# Side-chain changes in a nanobody directed at Ribonuclease D

The target was Ribonuclease D from *Haemophilus influenzae*.

Target sequence: MIKECQNPPHFRVIADNAALLEVCNLAQQKSAVALDTEFMRVSTYFPKLGLIQLYDGERVSLIDPLAITDFSPFIALLANPKVLKSLTFL

Starting nanobody, numbered sequentially along the chain: QVQLVETGGGLVQAGGSLRLSCAASGSISDVDFMGWFRQAPGKEREFVATIRWSTDSIYYADSVKGRFTISRDNGKNMVYLQMHSLKPEDTAIYYCAAIDLGLGGGGPISVYWGQGTQVTVSS

All structures and binding outcomes described here were computed predictions, not measurements.

## 1. p.Ser29Phe

The mutation p.Ser29Phe left predicted binding essentially unchanged. Neither serine nor phenylalanine at this CDR1 position made steady contact with the target. Binder Tyr59 gained a hydrogen bond to target Thr69, but the starting design remained the baseline.

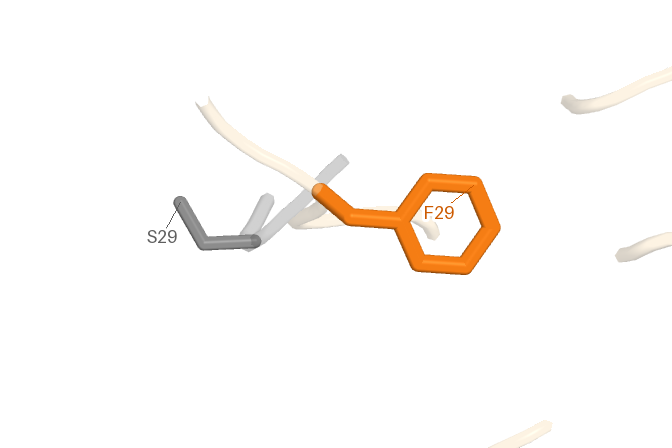
The site of p.Ser29Phe, with the old side chain gray, the new one orange and no target residue (otherwise blue) near enough to draw. Here and below, any dashes link polar atoms that lie close in one sampled model; only those that persist from model to model count as bonds in the text.

## 2. p.Ser57Asp

With p.Ser57Asp, predicted binding was stronger, and the variant became the baseline. The CDR2 serine had made no lasting contact, whereas aspartate grazed target Thr69. A carboxylate may suit this polar loop, although so light a contact hardly explained the gain.

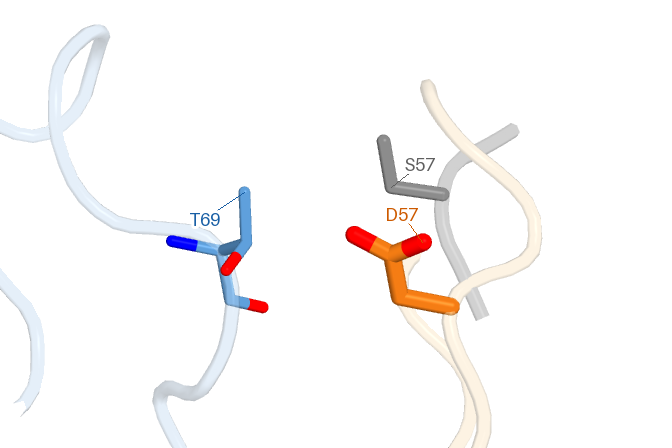
The p.Ser57Asp mutation with target Thr69.

## 3. p.Leu101Asn

The mutation p.Leu101Asn was predicted to impair binding severely and was discarded. In CDR3, leucine had rested against target Ile52, Phe71 and Phe74 while its backbone hydrogen-bonded to Thr37. The variant could not be placed reliably on the target. Asparagine is similar in size but polar, so this hydrophobic cluster probably required a nonpolar partner.

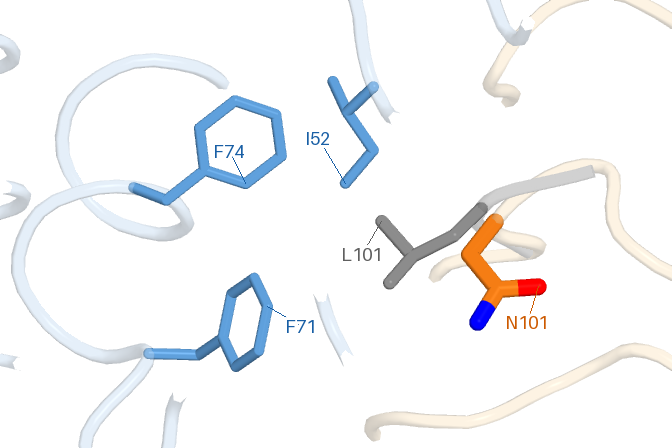
The p.Leu101Asn variant overlaid on the earlier pose, with target Ile52, Phe71 and Phe74.

## 4. p.Gly107Phe

The predicted effect of p.Gly107Phe was neutral. The CDR3 glycine had no steady contact, and the new ring only brushed target Thr37, apparently burying too little surface to matter. Glycine was retained.

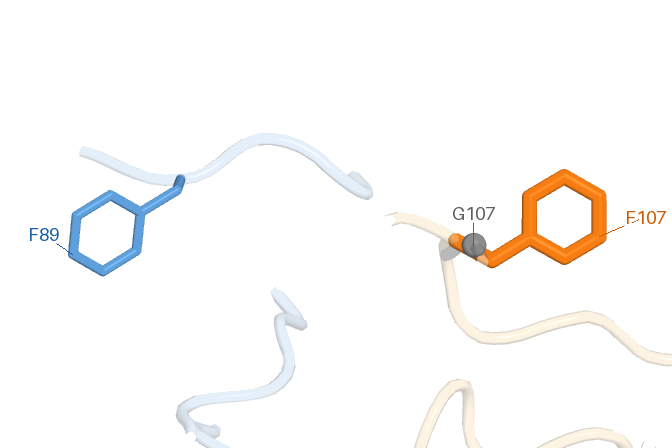
The p.Gly107Phe mutation with target Phe89.

## 5. p.Phe33Gly

The p.Phe33Gly variant came out behind in the prediction and was dropped. Removing this CDR1 ring abolished its packing with target Phe71 and Ile75. Binder Ile99 gained contact with target Phe74, but binder Phe37, Glu44 and Thr50 lost their packing against target Ala79, Lys82 and Ile75, respectively. The ring thus seemed to help seat its neighbors along the target helix.

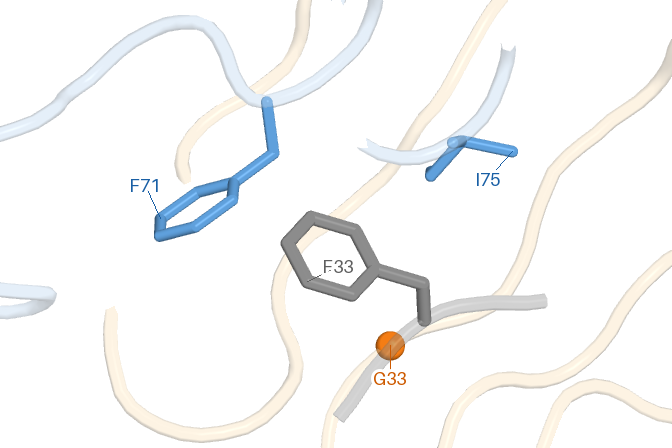
The p.Phe33Gly mutation with target Phe71 and Ile75.

## 6. p.Val111Ile

Predicted binding was much stronger with p.Val111Ile, which joined the baseline. The CDR3 valine had touched only target Leu78; isoleucine kept that contact and also reached Ala79. Its extra carbon probably filled space against the nonpolar helix face while preserving the branched shape of valine.

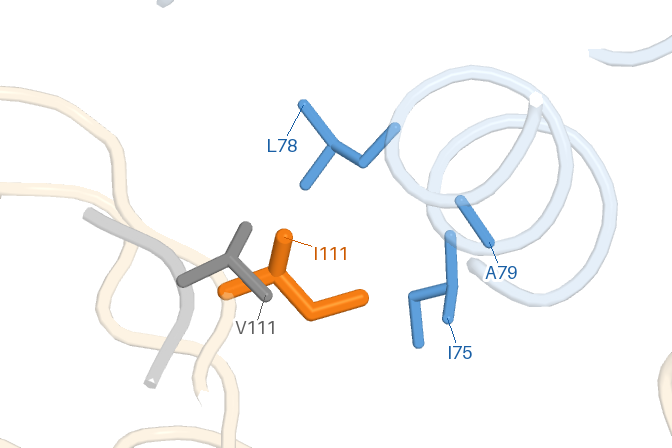
The p.Val111Ile mutation with target Ile75, Leu78 and Ala79.

## 7. p.Gly104Arg

The p.Gly104Arg variant ranked about level with the baseline and was not adopted. Neither residue at this CDR3 position engaged the target steadily, so the added charge apparently found no partner.

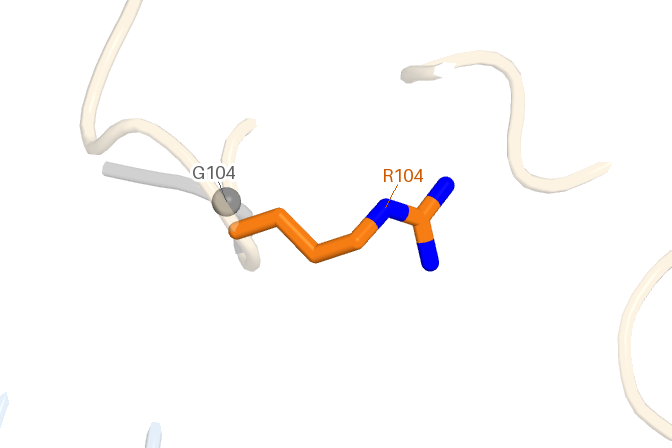
The site of p.Gly104Arg, with no target residue near enough to draw.

## 8. p.Ile109Gln

For p.Ile109Gln, the predicted effect was strongly negative, and isoleucine was kept. This CDR3 residue had lain against target Ile52, Phe74 and Leu78. Glutamine retained the latter two, exchanged Ile52 for Leu35 and hydrogen-bonded to Thr37. Elsewhere, binder Pro108 gained contact with target Leu87, and binder Phe37 lost target Ala76. The new hydrogen bond probably could not repay the cost of stripping water from an amide among nonpolar side chains.

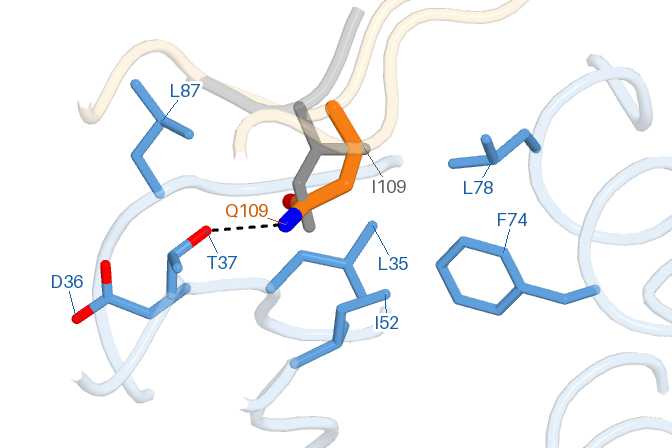
The p.Ile109Gln mutation with target residues including Leu35, Thr37, Ile52, Phe74 and Leu78.

## 9. p.Arg52Met

The p.Arg52Met variant ranked far worse and was set aside. The CDR2 arginine had hydrogen-bonded to the backbone of target Pro65 and Ile68 and leaned on Phe71. With methionine, no dependable binding arrangement emerged. Methionine offers a long, flexible chain but no side-chain hydrogen-bond donor, suggesting that arginine's polar tip anchored this region.

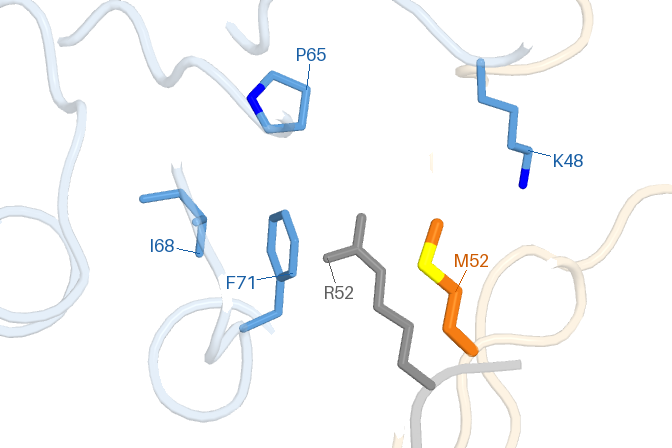
The p.Arg52Met mutation with target Lys48, Pro65, Ile68 and Phe71.

## 10. p.Tyr59Asn + p.Gly104Arg

Together, p.Tyr59Asn + p.Gly104Arg were predicted to improve binding, and both entered the baseline. In CDR2, Tyr59 had hydrogen-bonded to target Thr69 and packed against Thr69 and Asp70. The shorter asparagine bonded to the Thr69 backbone and stayed against Asp70, while binder Asp57 settled onto Thr69.

Binder Arg104, like the glycine before it, made no steady contact. Because it had been neutral alone, Asn59 was the likelier source of the gain, perhaps because a compact amide fitted the polar loop more closely.

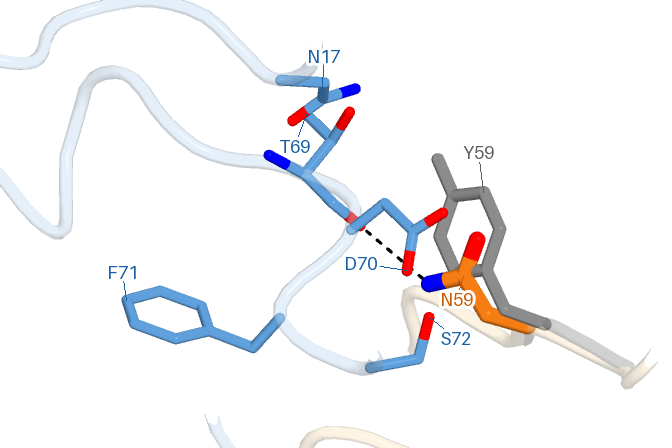
The p.Tyr59Asn mutation with target residues including Thr69, Asp70 and Phe71.

## 11. p.Ser29Phe + p.Trp53Leu

The pair p.Ser29Phe + p.Trp53Leu made no appreciable difference to predicted binding and was not kept. Position 29 in CDR1 and position 53 in CDR2 lacked steady target contacts both before and after mutation.

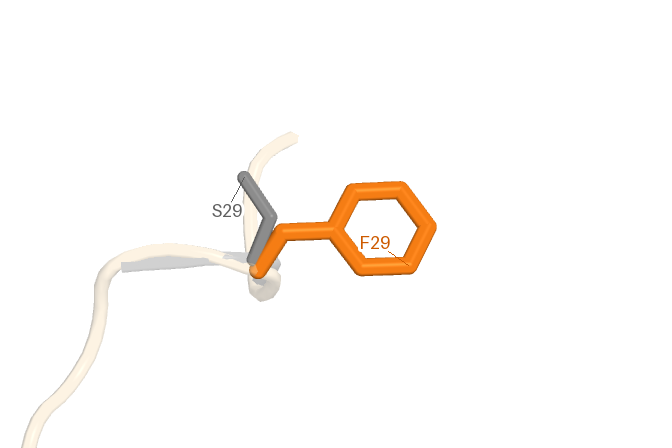
The site of p.Ser29Phe, with no target residue close enough to show.

## 12. p.Ser29Phe

Tested alone on the current baseline, p.Ser29Phe again ranked about the same. The position stayed out of the interface, although binder Leu103 gained contact with target Ile52. Serine was retained.

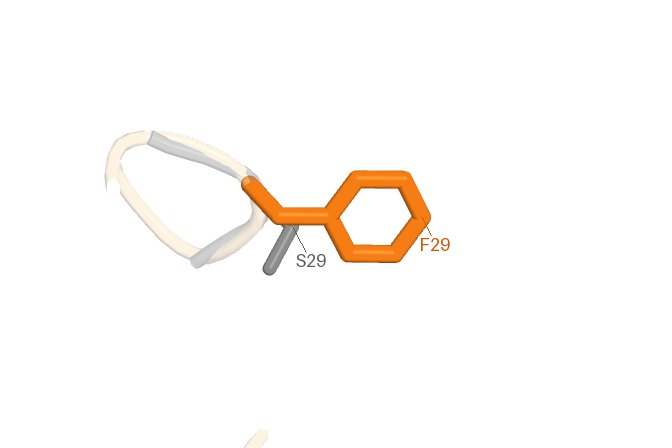
A close-up of p.Ser29Phe, with no target residue in drawing range.

## 13. p.Met34Leu + p.Ser110Thr

The combination p.Met34Leu + p.Ser110Thr came out even in the prediction, and the baseline stood. Neither the CDR1 nor the CDR3 site held a target contact with either residue. Binder Phe37 and Ile109 lost contact with target Ala76 and Asp36, respectively, at no evident cost.

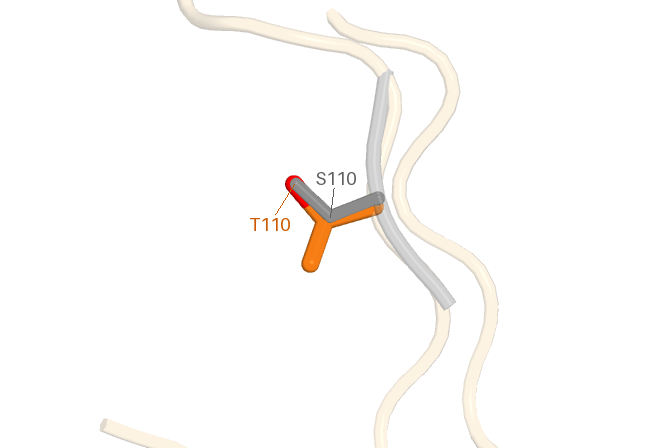
The site of p.Ser110Thr, with no target residue near enough to draw.

## 14. p.Arg52Ala + p.Pro108Val

Predicted binding was weaker with p.Arg52Ala + p.Pro108Val, and both were discarded. Alanine gave up arginine's hydrogen bonds to the target backbone and its contact with target Phe71. In CDR3, valine only skimmed target Leu87, on which proline had rested. Binder Asp57 and Ile109 also lost target Thr69 and Asp36, respectively. The decline agreed with an anchoring role for Arg52, but could not be divided between the mutations.

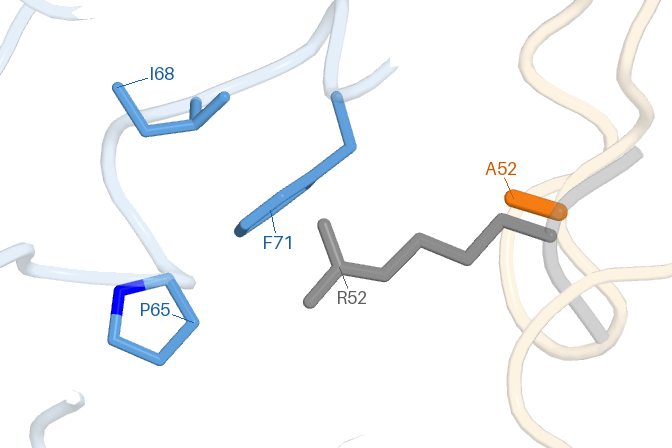
The p.Arg52Ala mutation with target Pro65, Ile68 and Phe71.

## 15. p.Ile99Leu + p.Gly106Ser

The CDR3 pair p.Ile99Leu + p.Gly106Ser ranked worse and was not carried forward. Leucine extended isoleucine's contact with target Ile75 to Phe74 and Leu78, while serine lost glycine's faint contact with target Phe39. Meanwhile, binder Arg52, Ile109 and Ile111 lost target Phe71, Leu78 and Ala79, respectively. Leucine may have crowded its neighbors, or serine may have restricted the loop; neither was tested alone.

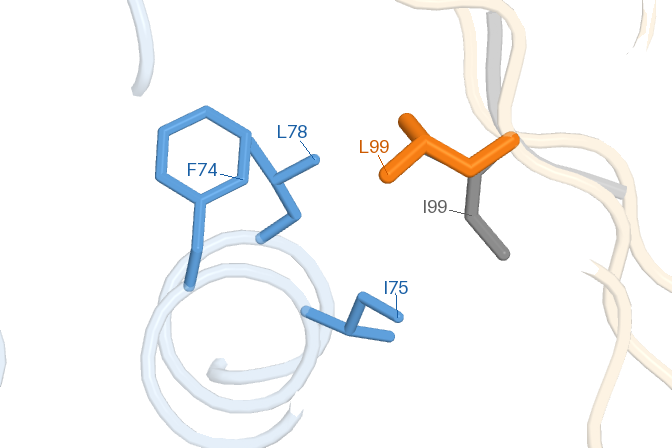
The p.Ile99Leu mutation with target Phe74, Ile75 and Leu78.

## 16. p.Leu103Val + p.Ile111Lys

The predicted effect of p.Leu103Val + p.Ile111Lys, both in CDR3, was sharply negative, and the baseline was kept. Valine preserved leucine's contacts with target Gly50 and Pro65. Lysine still touched target Leu78 and hydrogen-bonded to its backbone, but lost Ala79 and brought a positive charge near target Lys85. Binder Ile99 gained target Leu78, and binder Ile109 lost target Asp36. Charge repulsion and poorer nonpolar packing at position 111 were plausible causes, although a contribution from Val103 could not be excluded.

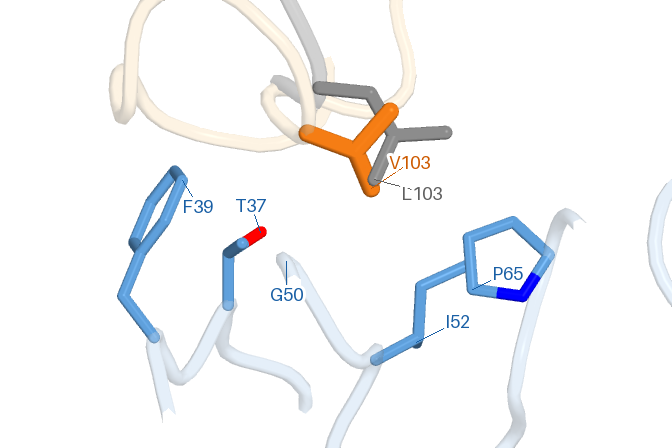
The p.Leu103Val mutation with target residues including Gly50, Ile52 and Pro65.

## 17. p.Ser54Gly

With p.Ser54Gly, predicted binding held steady, and serine was kept. This CDR2 position made no lasting target contact with either residue, so removing the side chain apparently cost nothing.

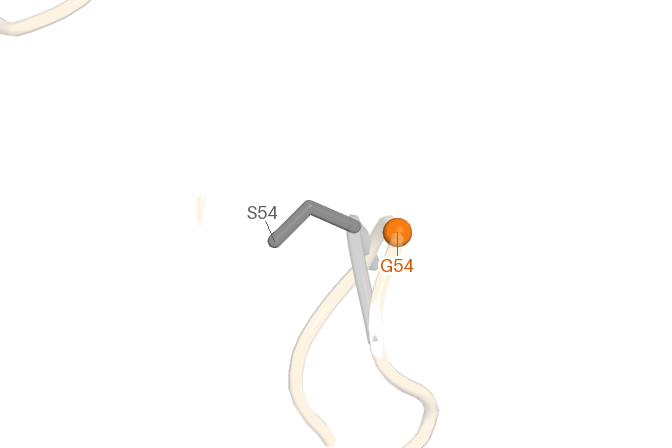
The site of p.Ser54Gly, with no target residue close enough to show.

## 18. p.Asp30Ser

The p.Asp30Ser variant ranked alongside the baseline and did not replace it. Neither side chain at this CDR1 position engaged the target, suggesting that the negative charge mattered little.

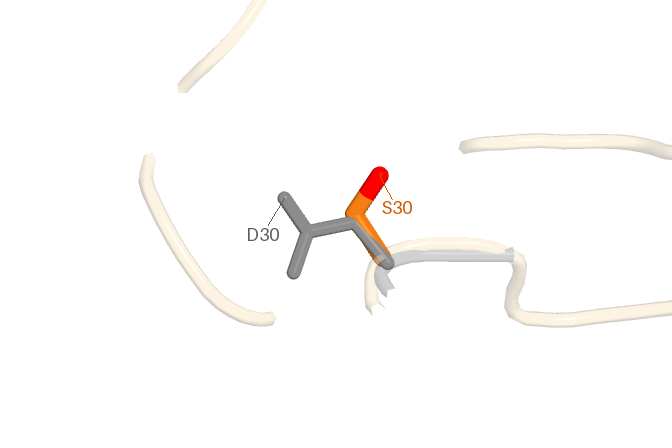
A close-up of p.Asp30Ser, with no target residue in drawing range.

## The best design and the target's preferences

The best design carried p.Ser57Asp + p.Tyr59Asn + p.Gly104Arg + p.Val111Ile. It ranked far better than the starting nanobody, and its interface was predicted with moderate confidence.

Final sequence: QVQLVETGGGLVQAGGSLRLSCAASGSISDVDFMGWFRQAPGKEREFVATIRWSTDDINYADSVKGRFTISRDNGKNMVYLQMHSLKPEDTAIYYCAAIDLGLRGGGPISIYWGQGTQVTVSS

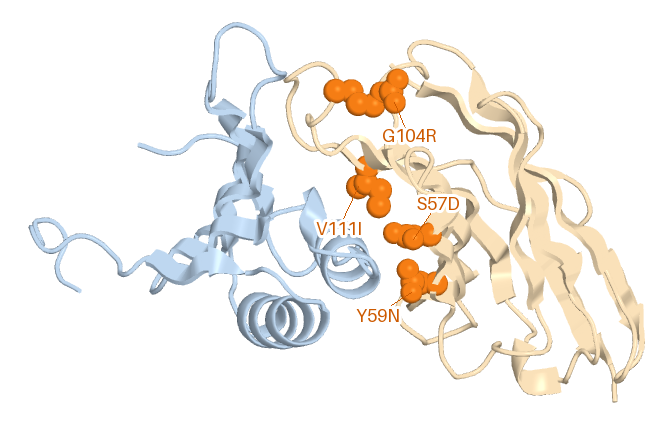
The final complex, with the target pale blue, the binder pale orange and the side chains that differ from the start as orange spheres.

The predictions favored close nonpolar packing on the target helix from Phe71 to Ala79 and on neighboring Leu35 and Ile52. In the binder, this meant an aromatic ring at position 33, leucine at 101 and isoleucine at 109 and 111, with 111 giving the largest gain. Framework Phe37, Phe47 and Trp113, and a salt bridge from binder Glu44 to target Lys82, also contributed contacts but were never varied.

Along the target's Pro65 to Asp70 stretch, the predictions favored polar binder side chains: Arg52 and probably Asn59 for hydrogen bonds to the backbone, and Asp57 beside target Thr69. Changes at binder positions with little or no contact, such as 29, 30, 54 and 107, offered no predicted benefit. The changes to avoid were removing Phe33 or Arg52, placing polar groups in the hydrophobic patch even when they gained a hydrogen bond, and probably bringing positive charge near target Lys85.